Mutating a nanobody against a 4-fold beta flower protein

The target is a 4-fold beta flower domain-containing protein from the Bacteroidota/Chlorobiota group.

Target sequence: MSRYEIRGQELYDQHRRKIATTRGQAIYDSENQRVAFIRGDDLFDTEERRMATLRGSDIYDAESIKVGSLSDVQDAIKGAAVGVMDVALWYCFVR

Starting nanobody, numbered sequentially along the chain: QVQLVETGGGLVQAGGSLRLSCAASGSLSSFFLVGWFRQAPGKEREFVATINRNGGDTYYADSVKGRFTISRDNGKNMVYLQMHSLKPEDTAIYYCAAVKINVGPSAEWFSYWGQGTQVTVSS

Predicted starting complex, target first:
């Protein structure tokens, strides 16, 4: 089964197209537009509104509803680790 | 800079059907979510439907489930809202909206907006 894949600072979709890159704490789309960033365990949009947070192994949205876990991230993305940037890429482009 | 333009609004009798279209001036495939919101006079803009980039995940407000169907055609840069069994309560300005990343179904998360098209459902 084809999966999303993280290679270094790049996220690829199931068709091997680069759909995101990361630089520092910032996340860029396939058109090199900054679309999000992380700070601590939190994911923010470009207006600094919190979109999601990682608490332990659980991922919550802005309304504190659980939307997934680290195992969901790792199941969906080859090369994903347990860090908040991997969660952010999953939240923004995969789930 | 992408522009979104809605068409297909109009006056329709209760129980009728209407199909809204949204044309994107750029590449629609660059948006993770596209959707429809609506605003009746004196009310806040409310969520109607969203559809993700792949077209597989759709989400609907409870008030429209089973009556409305969202679809997208990335090749034609079009988003559609097929509306059936229309009620006077569906009367509103309908807005096409889009965002580059996956977000919740609230208007404040969406970055790109059309000008809206009026839908009026008479009893």
């Amino acid at each position: 089964m084809s999966r999303y894949e993280i290679r270094g600072q790049e996220l690829y979709d199931q068709h091997r197209r680069k759909i995101a890159t990361t630089r520092g704490q910032a996340i860029y789309d396939s058109e090199n537009q900054r679309v999000a960033f992380i700070r601590g365990d939190d994911l923010f949009d470009t207006e600094e509104r919190r979109m999601a947070t990682l608490r332990g192994s659980d991922i919550y949205d802005a309304e504190s509803i659980k939307v997934g876990s680290l195992s969901d991230v790792q199941d969906a993305i080859k090369g994903a680790a347990v860090g908040v940037m991997d969660v952010a890429l999953w939240y923004c482009f995969v789930r | 800079q992408v522009q979104l333009v809605e068409t297909g609004g109009g006056l329709v009798q209760a129980g009728g059907s209407l199909r809204l279209s949204c044309a994107a001036s750029g590449s629609l495939s660059s948006f993770f979510l596209v959707g429809w919101f609506r605003q009746a006079p004196g009310k806040e803009r409310e969520f109607v439907a969203t559809i993700n980039r792949n077209g597989g995940d759709t989400y609907y407000a409870d008030s429209v489930k089973g009556r409305f169907t969202i679809s997208r055609d990335n090749g034609k840069n079009m988003v559609y809202l097929q509306m059936h069994s229309l009620k006077p309560e569906d009367t509103a300005i309908y807005y096409c909206a889009a965002v580059k990343i996956n977000v919740g179904p609230s208007a404040e998360w969406f970055s790109y907006w059309g000008q809206g098209t009026q839908v009026t459902v008479s009893s």

All structures and effects on binding here are computed, not measured.

Step 1. The binder's Asn102, in CDR3, lies against target Cys92 and Arg95 and hydrogen bonds to the backbone of each. What happens with leucine in place of Asn102?

Prediction: The variant is predicted to bind far worse, so the starting design remains the baseline, the best design so far. No reliable pose emerges, which leaves the cause in this particular sequence unclear.

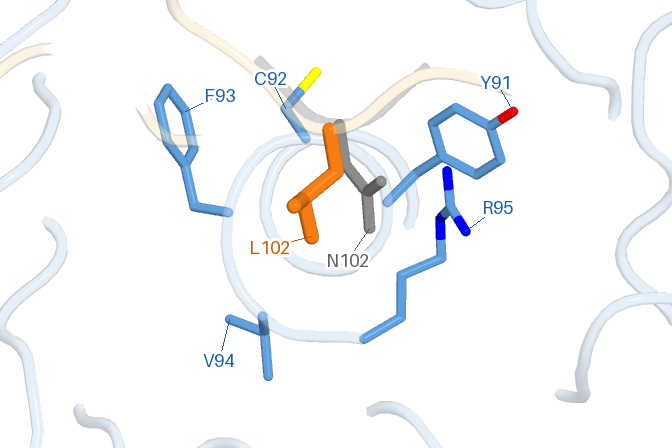
Leucine (orange) in place of Asn102 (gray), with target residues Tyr91 to Arg95 in blue. These views use one predicted model apiece and draw its polar contacts as dashes; the text follows the consensus of the predictions, so the two can differ.

Step 2. In CDR1, the binder's Ser30 only grazes target Glu31. What does threonine in place of Ser30 do?

Prediction: Predicted binding is about the same, and the baseline stands. Threonine rests against Glu31, but its extra methyl group apparently adds little beside a charged side chain.

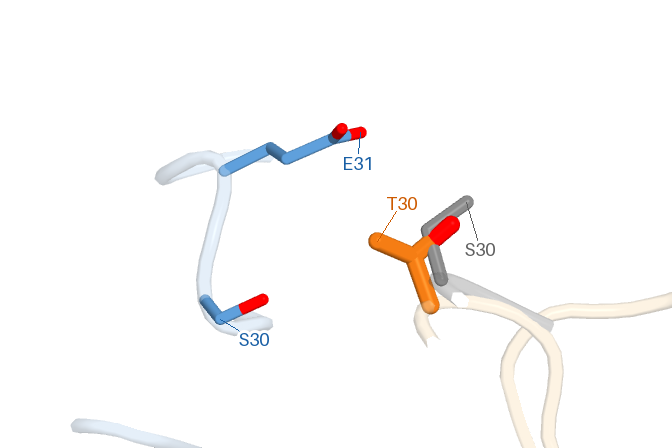
Threonine in place of the binder's Ser30, with the target's own Ser30 and Glu31.

Step 3. Trp109 of CDR3 lies against target Arg49 and Met51. How does the design fare with asparagine in place of Trp109?

Prediction: It is predicted to bind far worse and is dropped. The binder cannot be placed with confidence. A small amide probably cannot replace the broad indole ring against methionine and the long arginine side chain.

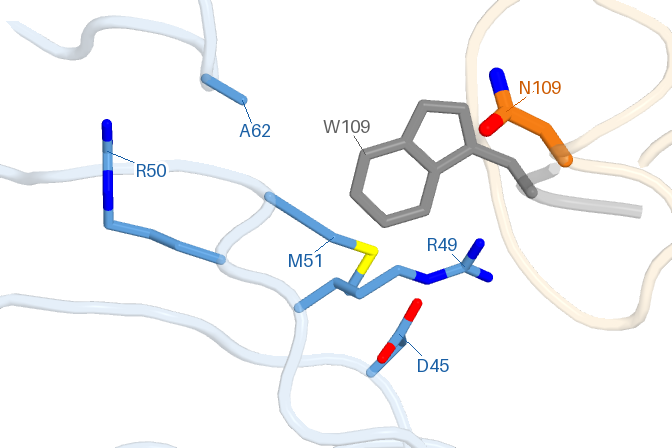
Asparagine in place of Trp109, with target residues including Asp45, Arg49 and Met51.

Step 4. The binder's Phe32 touches target Phe93, while its Ile101 nestles among target Val35, Met51, Cys92 and Phe93. What about proline in place of Phe32 and tryptophan in place of Ile101?

Prediction: The pair is predicted to bind far worse, and neither mutation is kept. There is no dependable pose. Proline may distort CDR1, and tryptophan may overfill the nonpolar patch, but their effects cannot be separated.

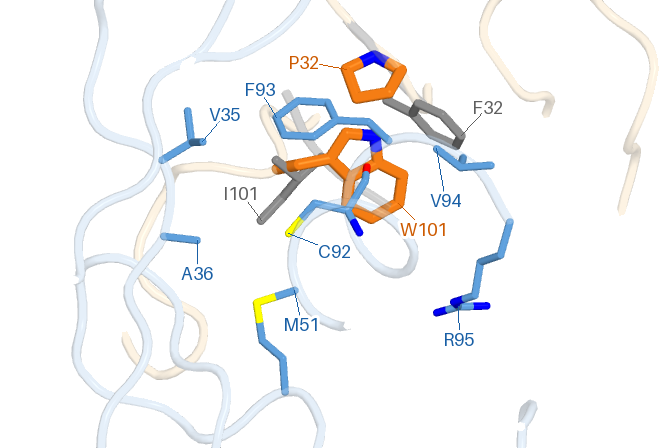
Tryptophan in place of Ile101 and proline in place of Phe32, laid onto the earlier design's pose, with target residues including Val35, Met51, Cys92 and Phe93.

Step 5. Neither Leu33 in CDR1 nor Gly55 in CDR2 keeps a steady contact with the target. What follows from threonine in place of Leu33 and arginine in place of Gly55?

Prediction: This design is predicted to bind better and becomes the baseline, carrying both mutations forward. Arg55 hydrogen bonds to the backbone of target Val94, while Thr33 makes no lasting contact. Arginine's long reach to that backbone is a plausible reason, though an indirect effect of Thr33 is also possible.

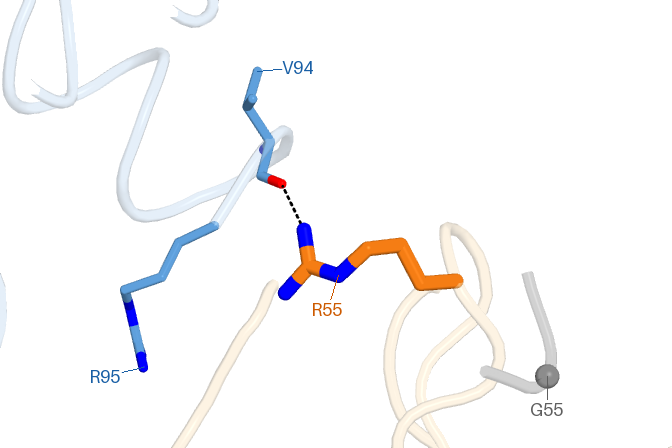
Arginine in place of Gly55, with the old binder laid onto the new pose beside target Val94 and Arg95.

Step 6. The binder's Arg55 bonds to the backbone of target Val94, and its Asn102 to those of Cys92 and Arg95. What happens with tyrosine in place of Arg55 and leucine in place of Asn102?

Prediction: Far worse binding is predicted, so the baseline is unchanged. No trustworthy pose is found. Tyrosine may be unable to reproduce arginine's bond to Val94, although this step alone cannot divide the loss between the mutations.

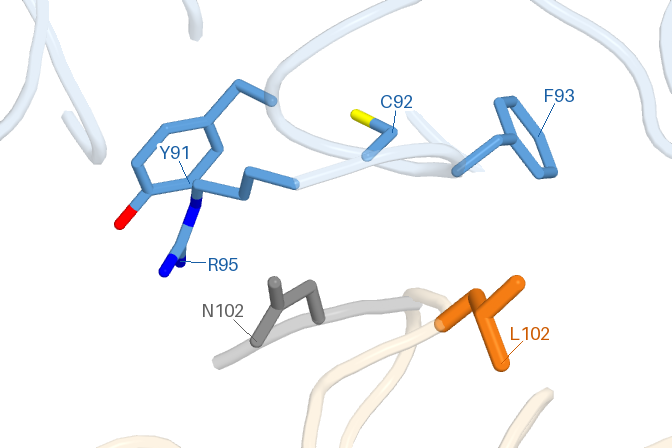
Leucine in place of Asn102, with target Tyr91, Cys92, Phe93 and Arg95.

Step 7. The ring of the binder's Phe32 meets target Phe93. What is the effect of leucine in place of Phe32?

Prediction: The variant is predicted to bind far worse and is set aside. Its position on the target is uncertain. Since leucine is also nonpolar, the site seems to need the size or flat shape of an aromatic ring.

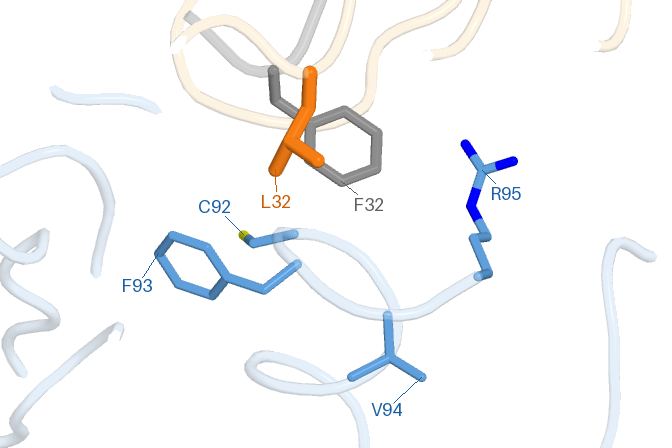
Leucine in place of Phe32, with target Cys92, Phe93, Val94 and Arg95.

Step 8. The binder's Ser30 brushes target Glu31, and its Arg55 bonds to the backbone of target Val94. How do arginine in place of Ser30 and asparagine in place of Arg55 fare?

Prediction: Together they give a design that is predicted to bind worse, and the baseline stays. Arg30 only skims Glu31, forming no salt bridge, and Asn55 has no steady contact. Asparagine is probably too short to reach Val94, though Arg30 may share in the loss.

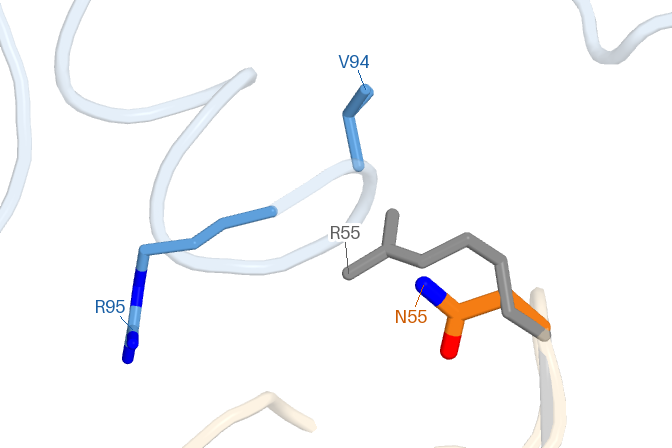
Asparagine in place of Arg55, with target Val94 and Arg95.

Step 9. In the baseline, the binder's Trp109 rests on target Asp45, Arg49 and Met51. What does aspartate in place of Trp109 do?

Prediction: With aspartate, the nanobody is predicted to bind far worse, so tryptophan stays. No convincing pose results. Aspartate could in principle pair with Arg49, but as with asparagine, losing the large packing surface probably matters more.

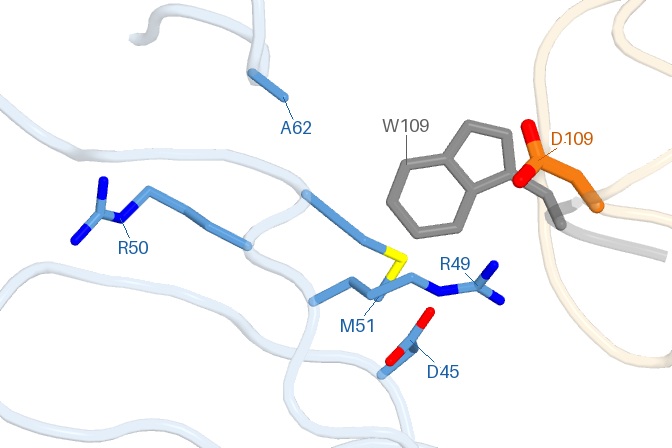
Aspartate in place of Trp109, with target residues including Asp45, Arg49 and Met51.

Step 10. The binder's Asn102 touches target Cys92 and bonds to the backbones of Cys92 and Arg95. What happens with leucine in place of Asn102 on the present baseline?

Prediction: Here the variant is predicted to bind better, and it becomes the baseline. Leu102 keeps the backbone-to-backbone bond with Cys92, bonds through its own backbone to Arg95, and lies against Cys92, Phe93, Val94 and Arg95. Elsewhere, the binder's Phe32 gains contact with target Ile19, and its Arg53 forms a salt bridge with target Asp13 while sitting near target Arg17.

Leucine plausibly suits this largely nonpolar stretch, yet the same mutation is part of the large losses in steps 1 and 6. The step 6 variant differs from this one only at position 55, which suggests that Arg55 helps hold a pose in which leucine can pack.

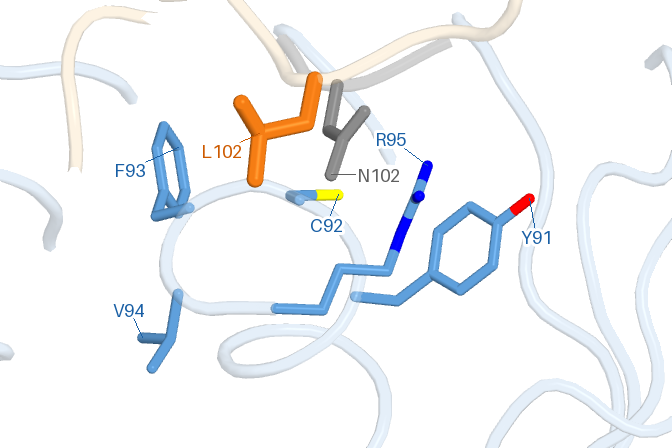
Leucine in place of Asn102, with target residues Tyr91 to Arg95.

Step 11. Arg53 of CDR2 pairs with target Asp13 and lies close to the like charge of target Arg17, while Val99 of CDR3 has no steady contact. What about asparagine in place of Arg53 and alanine in place of Val99?

Prediction: Better binding is predicted, and both mutations join the baseline. Neither new residue touches the target consistently, so new contacts do not explain the gain. Relief of repulsion from Arg17 may outweigh the lost salt bridge, or alanine may help CDR3 settle.

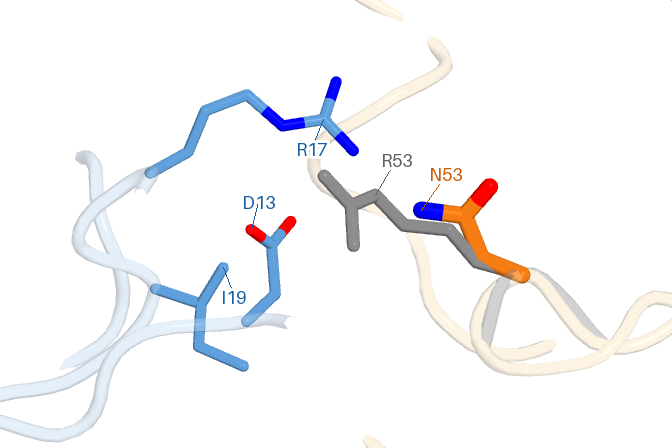
Asparagine in place of Arg53, with target Asp13, Arg17 and Ile19.

Step 12. The binder's Lys100 forms salt bridges with target Asp29 and Glu31 and touches Val35. Its neighbor Ile101 sits among target Val35, Met51, Cys92 and Phe93. What comes of phenylalanine in place of Lys100 and valine in place of Ile101?

Prediction: This variant is predicted to bind far worse and is discarded. It has no reliable pose. Phenylalanine cannot pair with the acidic residues, and the smaller valine may underfill the nonpolar patch. Either or both could be responsible.

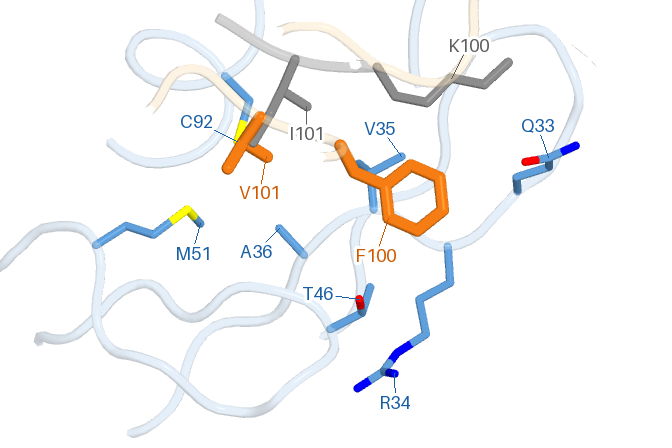
Valine in place of Ile101 and phenylalanine in place of Lys100, with target residues including Gln33, Val35, Met51 and Cys92.

Step 13. The binder's Phe32 lies against target Ile19 and Phe93, and its Asn53 has no lasting contact. How does the design respond to isoleucine in place of both Phe32 and Asn53?

Prediction: It is predicted to bind far worse, and the baseline holds. Ile32 still touches Phe93 but loses Ile19. The binder's Asn54 trades its bonds to the backbone of target Val94 and Arg95 for a bond to target Gln14, and its Arg55 lets go of Val94. Losing the ring may be costly, as in step 7, but Ile53 could also be shifting CDR2.

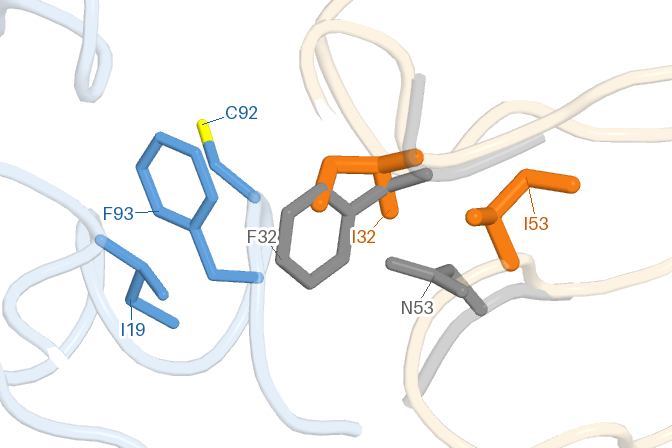
Isoleucine in place of both Phe32 and Asn53, with target Ile19, Cys92 and Phe93.

Step 14. Asn54 of CDR2 hydrogen bonds to the backbone of target Val94 and Arg95. What does tyrosine in place of Asn54 do?

Prediction: Binding is predicted to be far worse, so asparagine is retained. The complex cannot be modelled with confidence. A bulky ring probably cannot fit and bond where the compact amide does.

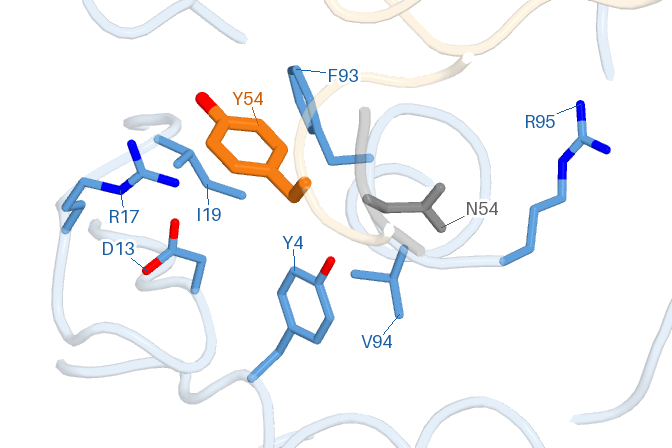
Tyrosine in place of Asn54, with target residues including Tyr4, Phe93, Val94 and Arg95.

Step 15. The binder's Phe32 meets target Ile19 and Phe93, and its Ile101 meets target Val35, Met51, Cys92 and Phe93. What happens with aspartate in place of Phe32 and valine in place of Ile101?

Prediction: The pair is predicted to bind far worse and is not carried forward. No clear pose emerges. A charge is likely a poor match for this nonpolar surface, and valine may loosen the packing further, though its share is unknown.

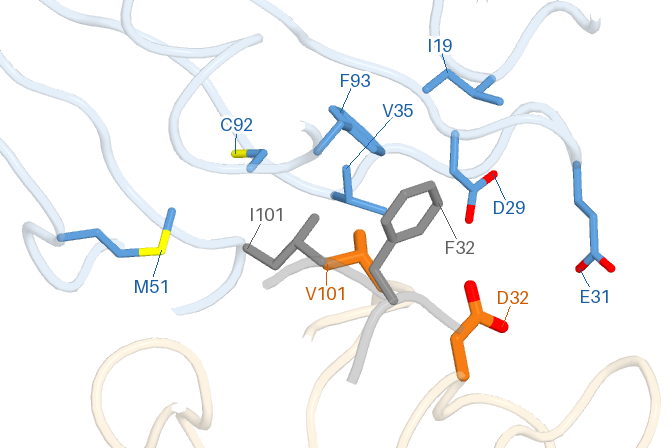
Valine in place of Ile101 and aspartate in place of Phe32, with target residues including Ile19, Val35, Met51 and Phe93.

Step 16. Val103 of CDR3 makes only glancing contact with target Arg95. What is the effect of glutamate in place of Val103?

Prediction: Despite the opposite charge nearby, the design is predicted to bind far worse, and valine stays. There is no dependable pose, and so light a contact does not explain so large a loss. Valine may help shape the loop.

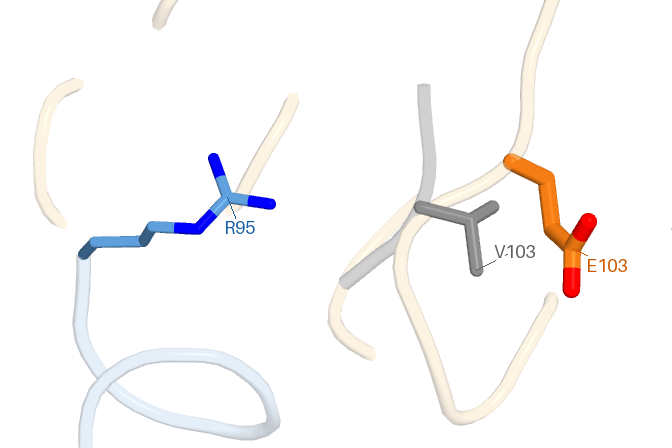
Glutamate in place of Val103, with target Arg95.

Step 17. The binder's Val103 grazes target Arg95, and its Tyr112 brushes target Gln33. What follows from aspartate in place of Val103 and glutamine in place of Tyr112?

Prediction: This variant too is predicted to bind far worse, leaving the baseline as it is. Its placement is uncertain. An acidic residue at 103 may again unsettle CDR3, but the mutation at 112 is not tested alone.

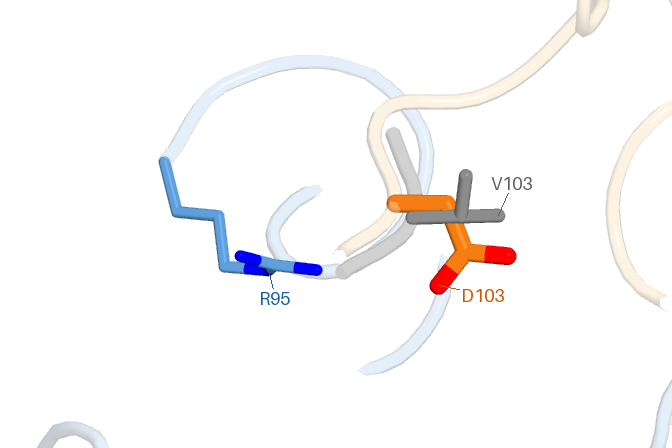
Aspartate in place of Val103, with target Arg95.

The best design overall comes from step 11. It has threonine in place of Leu33, asparagine in place of Arg53, arginine in place of Gly55, alanine in place of Val99 and leucine in place of Asn102. It is predicted to bind far better than the start, with a confidently modelled interface.

Final sequence: QVQLVETGGGLVQAGGSLRLSCAASGSLSSFFTVGWFRQAPGKEREFVATINNNRGDTYYADSVKGRFTISRDNGKNMVYLQMHSLKPEDTAIYYCAAAKILVGPSAEWFSYWGQGTQVTVSS

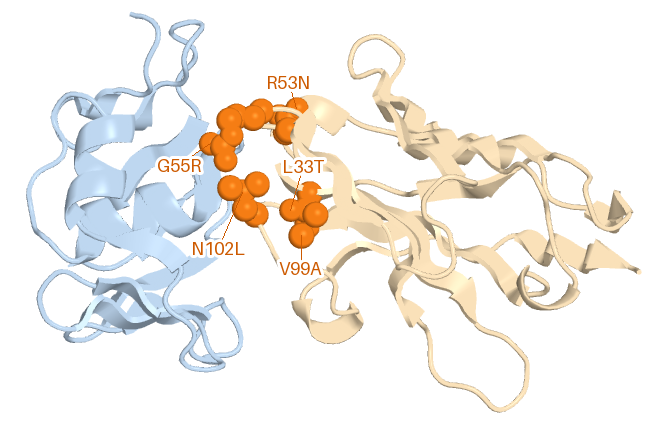
The whole final complex, with the target in pale blue, the binder in pale orange and the side chains that differ from the start as orange spheres.

Against this target, the predictions favor close nonpolar packing around its Cys92 and Phe93. The binder supplies an aromatic ring at 32, which also reaches target Ile19, and isoleucine at 101, which also covers target Val35 and Met51. Leucine is favored at 102, but among these variants only alongside Arg55. Tryptophan at 109 adds a broad surface against target Arg49 and Met51, next to a backbone hydrogen bond from the binder's Glu108 to Arg49.

Around this core, the predictions favor a compact amide at 54 and a long hydrogen bond donor at 55, both of which reach the backbone of target Val94 and Arg95 in the final design. Lys100 provides a positive charge for target Asp29 and Glu31, although neither it nor Ile101 is mutated alone. The predictions argue against aliphatic replacements at 32, small polar residues at 109, a bulky ring at 54 and acidic residues at 103. A nearby opposite charge is a poor guide by itself, since none of the variants adding one at binder position 30, 103 or 109 is predicted to bind better.